Interviewer: Which surface of the target, a SpoIIAA-like protein from Pseudomonadota, does this 65-residue minibinder cover?

The target sequence is: MPLRVEILHPQKFVHIVAEGPVTLKEMEDHFDTIFLANAMSYAKLFDATRGQPVYDDNDVMTMGARLSAYTATLGSGPLAVVGKDDTIRATFKRFVNISPSTRPAAFFRTEARARAWLAEKANEAKAKPTTADSTT

The starting binder is: NEKKIIDAILSWAKFAHDTLKELKNNPSLSGKERSEATTAVIGAFSPIMSLTEKLIRAIEERLRQ

The predicted pose of the binder on its target:
């Protein structure tokens, strides 16, 4: 299974791990899983480091439209995406630009940095809102 | 369960309906706002279709028992 979804309700946290080829249908299924679990507002860590997107430009537009609908109807927690190459980073930026959202969203090259950023967002909710540095 | 999936489909259909009604009835929307709302309506049909497939599979599994 190329997408594994773990939903931690007490922590309000979703951990998604991609491994191998990821089709549009698999991305749609994972969105549905999270939506049916009432977890769209949770903090999300999407680990794409071992995933390979296998979808065309039409699929990308469909996925962006779906994310636009989710943003329009749902509150969202912070999203951290982990990837090792520029293709995944560009895909992340396209979806953020297409889907206007007030949620914090960031791309990282390592899981450790992504988790640190998510922890900073949780702490910053009590102090003041600041954007974490996603480079390094 | 089947009821949770049905309720989710209906929720997305209601969102699409309400958004289309806003597009039709609000002349003060900017071109950008119209484009974003149009994209969101189109996007709402994606979960409707995938959840419908899940519903059919759930019904088939229940009838197989």

Designer: It covers two helical stretches. One carries the target's charged Lys25, Glu28, Asp29 and Asp32, followed by hydrophobic Phe35 and Leu36. The other runs from Thr62 to Leu74. The binder's first helix lays Trp12 and Phe15 on the target around Ala69 and Thr73, while its second helix brings polar side chains to the charged patch. All structures here are computed rather than measured, as is every verdict on whether binding grows, weakens or holds.

Interviewer: What does the first step, K54G, do?

Designer: Computed binding goes down sharply. Lys54, on the binder's second helix, forms a salt bridge with target Asp29 and rests against Asp32. Glycine has no side chain to do either, which may explain why the variant has no reliable placement on the target.

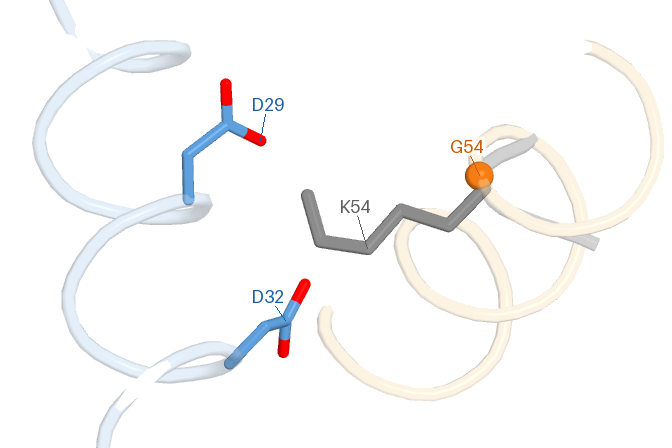
K54G overlaid on the baseline pose, with the old side chain gray, the new residue orange, and target Asp29 and Asp32 blue. In every panel, a dashed line is a polar contact in that particular model; a bond that most other predictions lack is treated as absent in the text.

Interviewer: And A8G, in the first helix?

Designer: The modelled interface improves greatly, and this becomes the baseline. Binder Ala8 sits against target Phe35, whereas glycine only grazes it, and binder Leu51 now reaches that ring. Removing the methyl group may let the surfaces settle closer together.

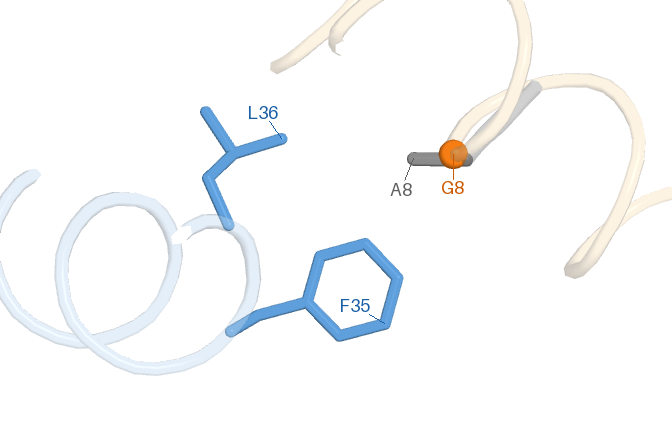
A8G beside target Phe35 and Leu36.

Interviewer: With Gly8 in place, how does S50K fare?

Designer: It is predicted to be very damaging. The binder's Ser50 hydrogen-bonds to target Asp32 and Arg66, and with lysine no dependable complex emerges. A small hydroxyl can serve both an acid and a base, while a long cation probably crowds the site and repels the arginine.

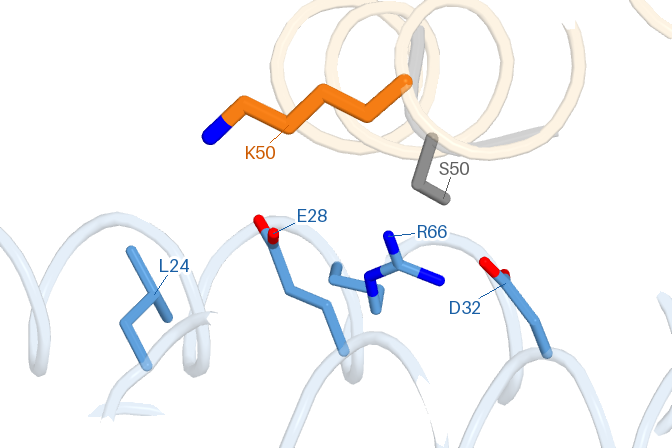
S50K overlaid on the baseline pose, with target Leu24, Glu28, Asp32 and Arg66.

Interviewer: What about P47I, in the second helix?

Designer: It is predicted to be tolerated, with no real gain, so the baseline keeps proline. Isoleucine preserves the contact with target Arg66 and adds Tyr70. Elsewhere, binder Ala40 meets target Ser68, but binder Ser46 stops packing against Arg66, so the changes may offset each other.

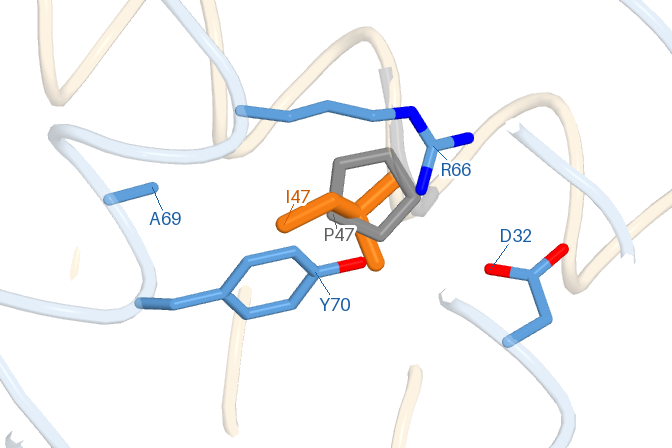
P47I among target Asp32, Arg66, Ala69 and Tyr70.

Interviewer: And P47Y at the same position?

Designer: That is expected to hurt badly. Tyrosine still touches target Arg66 and reaches Phe31, while binder Trp12 picks up target Met40. These added contacts don't explain the decline, though the ring may be too bulky here.

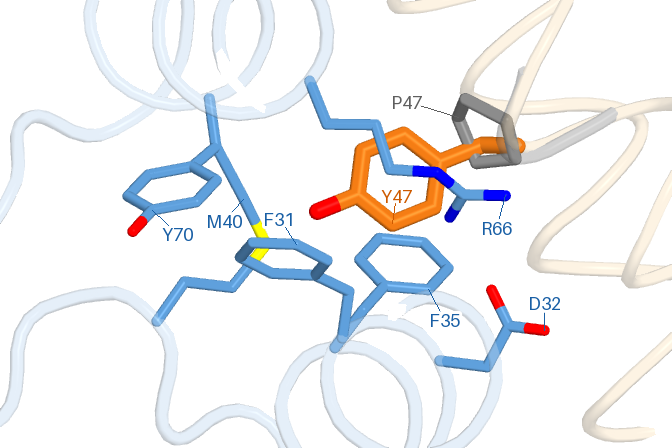
P47Y with target Phe31, Asp32, Phe35, Met40, Arg66 and Tyr70.

Interviewer: What happens when W12I and P47W come together?

Designer: The modelled interface deteriorates severely. Binder Trp12 spans target Phe35, Ala69, Tyr70 and Thr73, of which isoleucine keeps only Phe35. The new Trp47 hydrogen-bonds to target Asp32 and lies against Phe35, Arg66 and Tyr70, but binder Lys4 lets go of target Leu36, and binder Ser46 loses its packing. Neither substitution can be blamed alone.

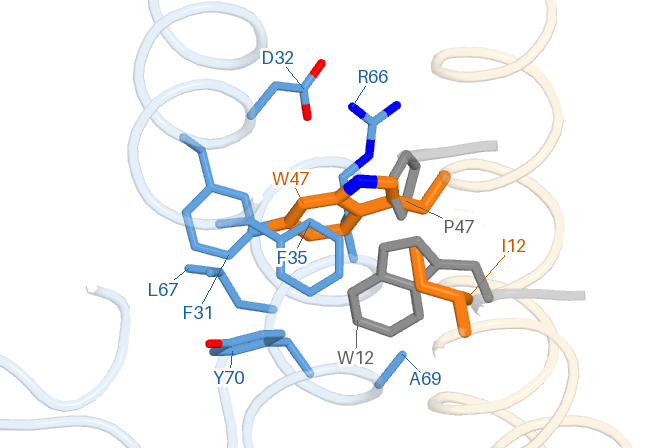
W12I and P47W with target Phe31, Asp32, Phe35, Arg66, Leu67, Ala69 and Tyr70.

Interviewer: How does K24R compare with the baseline?

Designer: Computed binding stays about level, and the substitution is not kept. Neither lysine nor arginine makes lasting contact with the target from this first-helix position, and the charge is unchanged.

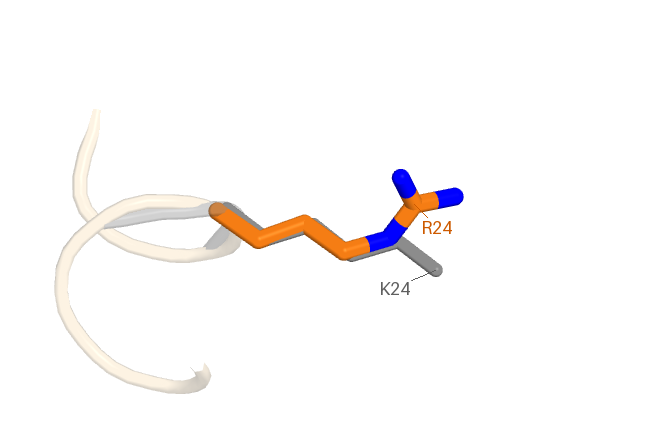
K24R, with no target residue near enough to be drawn.

Interviewer: What does K54E do?

Designer: It sends computed binding far down, leaving no trustworthy pose. The lysine that pairs with target Asp29 becomes an acid, which Asp29 and Asp32 would likely repel. Since glycine also fares poorly, losing the lysine may be harmful enough by itself.

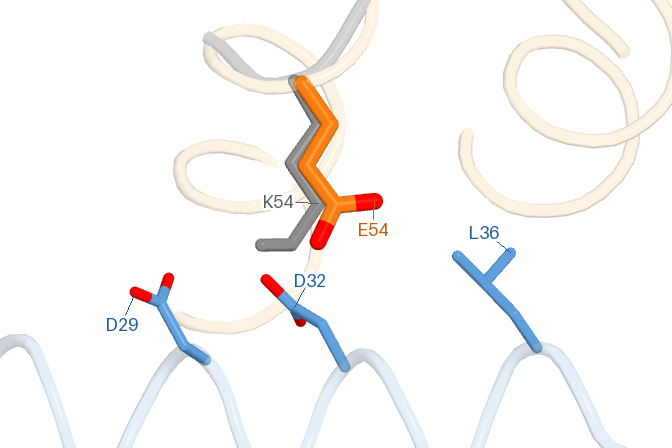
K54E overlaid on the baseline pose, near target Asp29, Asp32 and Leu36.

Interviewer: And the pair A44W and L51F?

Designer: Together they are predicted to be highly damaging. In the binder's second helix, Ala44 just brushes target Ala69, and Leu51 fits against target Asp32, Phe35 and Leu36. The variant cannot be placed with confidence. Either larger side chain could be holding the helices off the target.

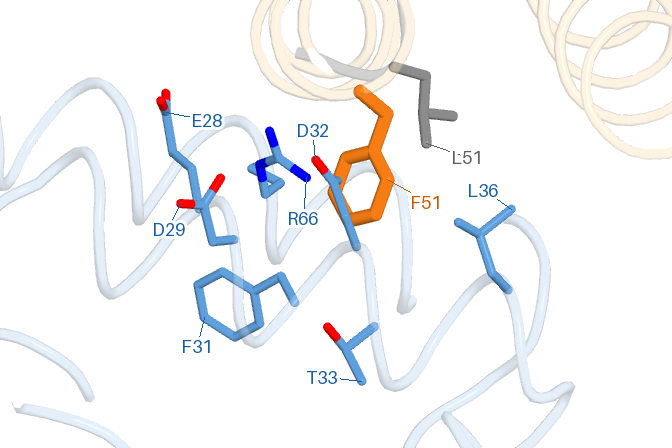
L51F overlaid on the baseline pose, with target Glu28, Asp29, Phe31, Asp32, Leu36 and Arg66.

Interviewer: What about A44L with K54R?

Designer: This step is expected to hurt greatly, and the binding arrangement is again uncertain. Arginine keeps the charge facing target Asp29 but alters its shape and reach, while leucine adds bulk near target Ala69. Their effects cannot be separated.

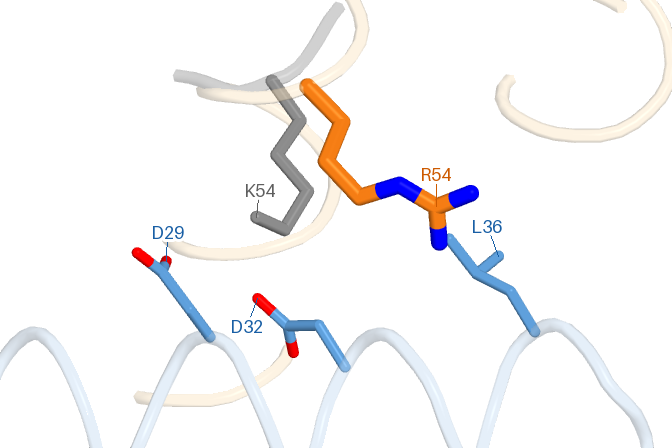
K54R overlaid on the baseline pose, beside target Asp29, Asp32 and Leu36.

Interviewer: How do K4R and G43Y turn out?

Designer: Computed binding drops steeply. Binder Lys4 lies along target Leu36 and hydrogen-bonds to its backbone, and binder Gly43 skims target Ala65, Arg66 and Ala69. No convincing complex is predicted for the variant. Tyrosine plausibly lacks room where glycine sits, although the arginine may contribute.

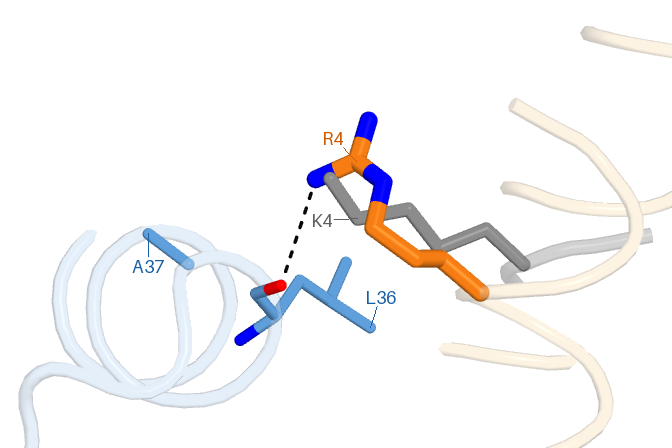
K4R near target Leu36 and Ala37.

Interviewer: And F15M with A40G?

Designer: The modelled interface deteriorates a great deal. Binder Phe15 covers target Ala72 and Thr73, whereas methionine touches Ala69 and Thr73. Binder Ala40 lightly meets target Ser68, Ala69 and Ala72, and glycine loses Ala72. Uncovering that alanine may matter, as may glycine's tendency to loosen a helix.

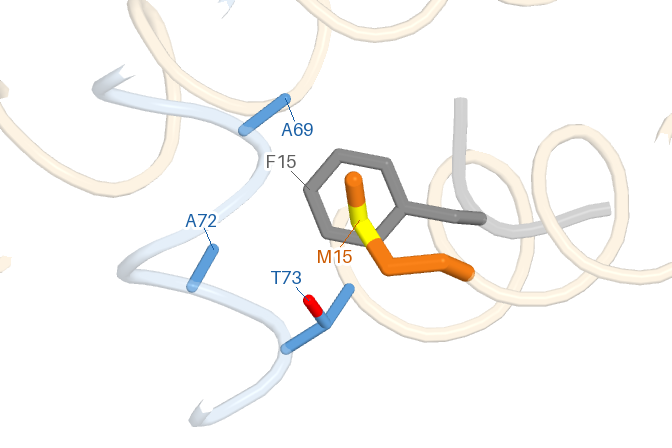
F15M against target Ala69, Ala72 and Thr73.

Interviewer: What comes of I5V plus K54Q?

Designer: They are predicted to be severely damaging, with no secure placement. Binder Ile5 hardly reaches target Leu36 in this baseline, and glutamine lacks the charge for a salt bridge to target Asp29. The earlier single substitutions make the loss of Lys54 the likelier cause, without clearing valine.

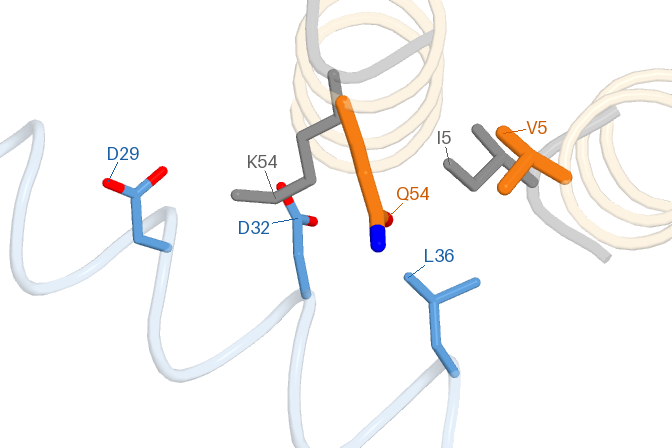
I5V and K54Q overlaid on the baseline pose, with target Asp29, Asp32 and Leu36.

Interviewer: What does S11F do in the first helix?

Designer: Computed binding goes up, and Phe11 joins Gly8 in the baseline. Serine has no stable partner, but phenylalanine reaches target Phe35, Thr73 and Leu74. Burying this largely nonpolar patch seems to outweigh binder Lys54 slipping away from target Asp32.

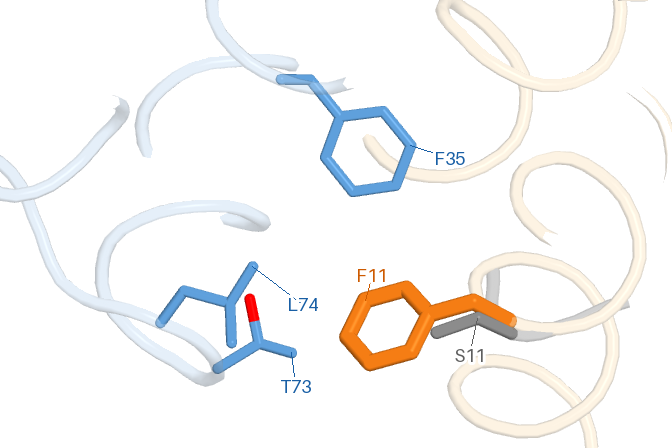
S11F with target Phe35, Thr73 and Leu74.

Interviewer: How about S46Y together with P47I?

Designer: The pair is predicted to be advantageous, and both enter the baseline. Binder position 46 trades hydrogen bonds to target Glu28 and Arg66 for a ring resting on Thr62 and Ala65. Binder Ile47 keeps target Arg66 and adds Tyr70. The binder's Ala40 also settles on target Ser68, and its Lys54 against target Asp29 and Asp32. P47I alone is neutral on an earlier baseline, so the gain may come from tyrosine or from the combination.

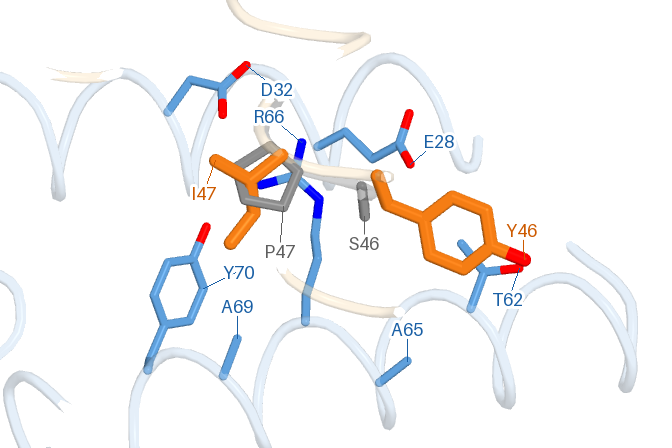
S46Y and P47I with target Glu28, Asp32, Thr62, Ala65, Arg66, Ala69 and Tyr70.

Interviewer: From there, what does I47L do?

Designer: It is expected to hurt a great deal. Leucine touches target Arg66 and Tyr70 just as isoleucine does, so the contacts offer no explanation. Where the side chain branches may matter to the fit.

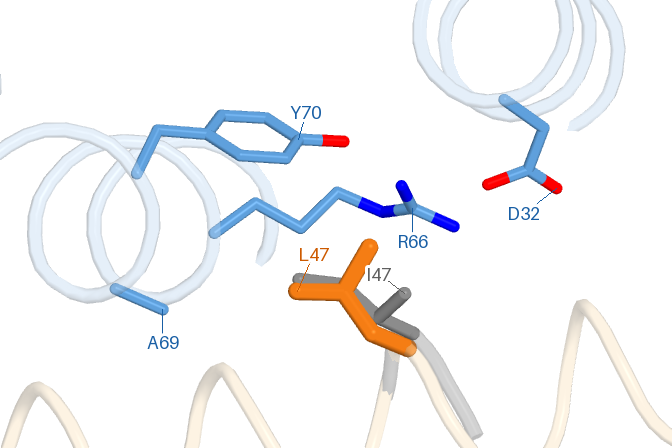
I47L among target Asp32, Arg66, Ala69 and Tyr70.

Interviewer: And W12L?

Designer: Computed binding goes down. Leucine holds target Phe35 but gives up Ala69, Tyr70 and Thr73. Binder Ile5 gains target Leu36, yet the binder loses Lys4's hydrogen bond, Glu53's salt bridge to target Lys25, and Lys54's packing against target Asp29. Tryptophan's broad ring appears to bridge both target helices in a way that leucine and isoleucine cannot.

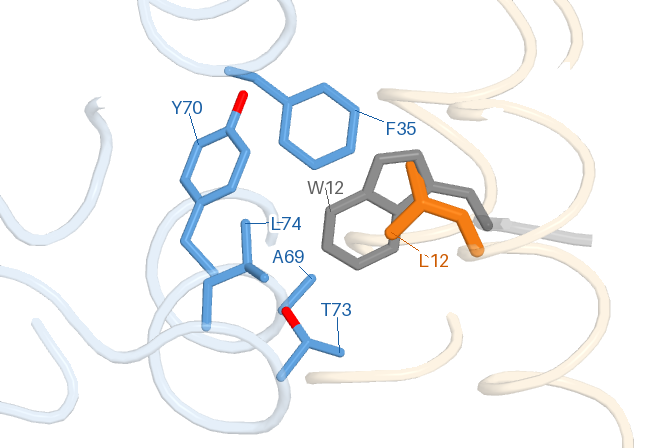
W12L with target Phe35, Ala69, Tyr70, Thr73 and Leu74.

Interviewer: What is the verdict on R57V?

Designer: It is predicted to be tolerated, with little difference either way, and the baseline stands. Arg57, on the binder's second helix, lies near the similarly charged target Lys25, while valine makes no persistent contact. Any repulsion there is presumably mild.

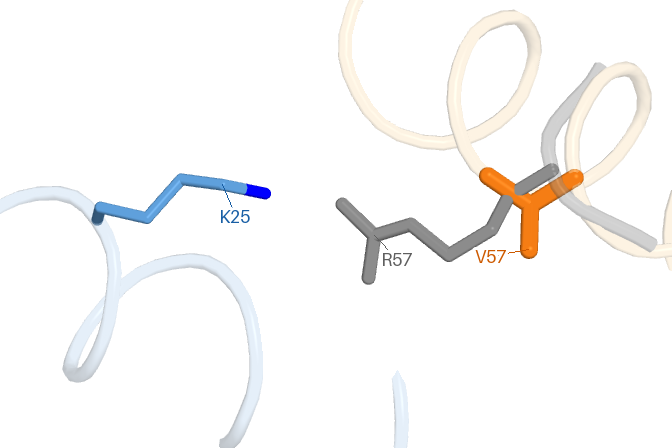
R57V near target Lys25.

Interviewer: What about F11W with F15I?

Designer: The modelled interface deteriorates. Binder Trp11 keeps target Phe35 and Thr73 and adds Leu74, which Phe11 no longer covers in this baseline. However, binder Ile15 loses target Ala72, and the binder's Trp12 and Ala40 part from target Thr73 and Ser68, respectively. The neighboring aromatic rings may fit as a group, which either substitution could disturb.

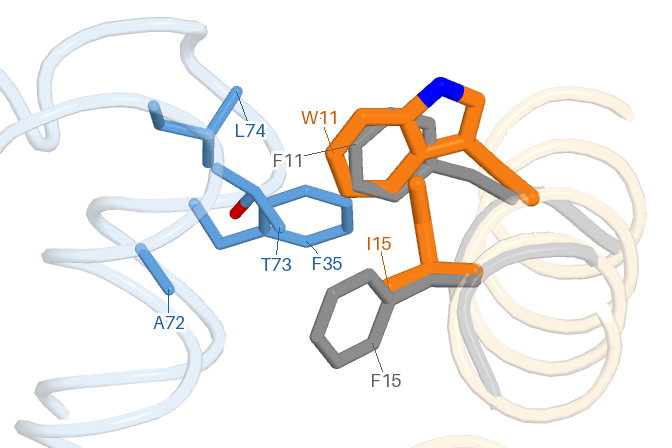
F11W and F15I with target Phe35, Ala72, Thr73 and Leu74.

Interviewer: Which design ranks highest overall?

Designer: The one carrying A8G, S11F, S46Y and P47I. Its computed binding is far above the start's, and its interface is confidently predicted.

Its sequence is: NEKKIIDGILFWAKFAHDTLKELKNNPSLSGKERSEATTAVIGAFYIIMSLTEKLIRAIEERLRQ

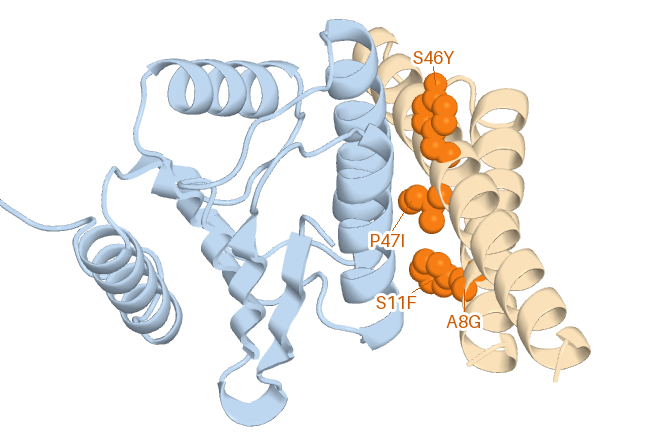
The final complex, with the target pale blue, the binder pale orange and the side chains that differ from the start as orange spheres.

Interviewer: So what does this target want from a binder?

Designer: On the binder's first helix, the predictions favor aromatic Phe11, Trp12 and Phe15 over the target patch formed by Phe35, Ala69, Tyr70, Ala72 and Thr73, with glycine at binder position 8. On the second helix, they favor Tyr46 paired with Ile47, covering target Thr62, Ala65, Arg66 and Tyr70. They also favor a small hydrogen-bonding Ser50 facing target Asp32 and Arg66, and a positive Lys54 facing target Asp29 and Asp32.

They argue against shrinking the binder's Trp12, removing the positive charge at 54, putting lysine at 50, or putting tyrosine or leucine at 47. Extra bulk at binder positions 43, 44 and 51 and replacing Phe15 look risky too, though that evidence comes only from paired substitutions. Binder positions 24 and 57 appear to leave some freedom.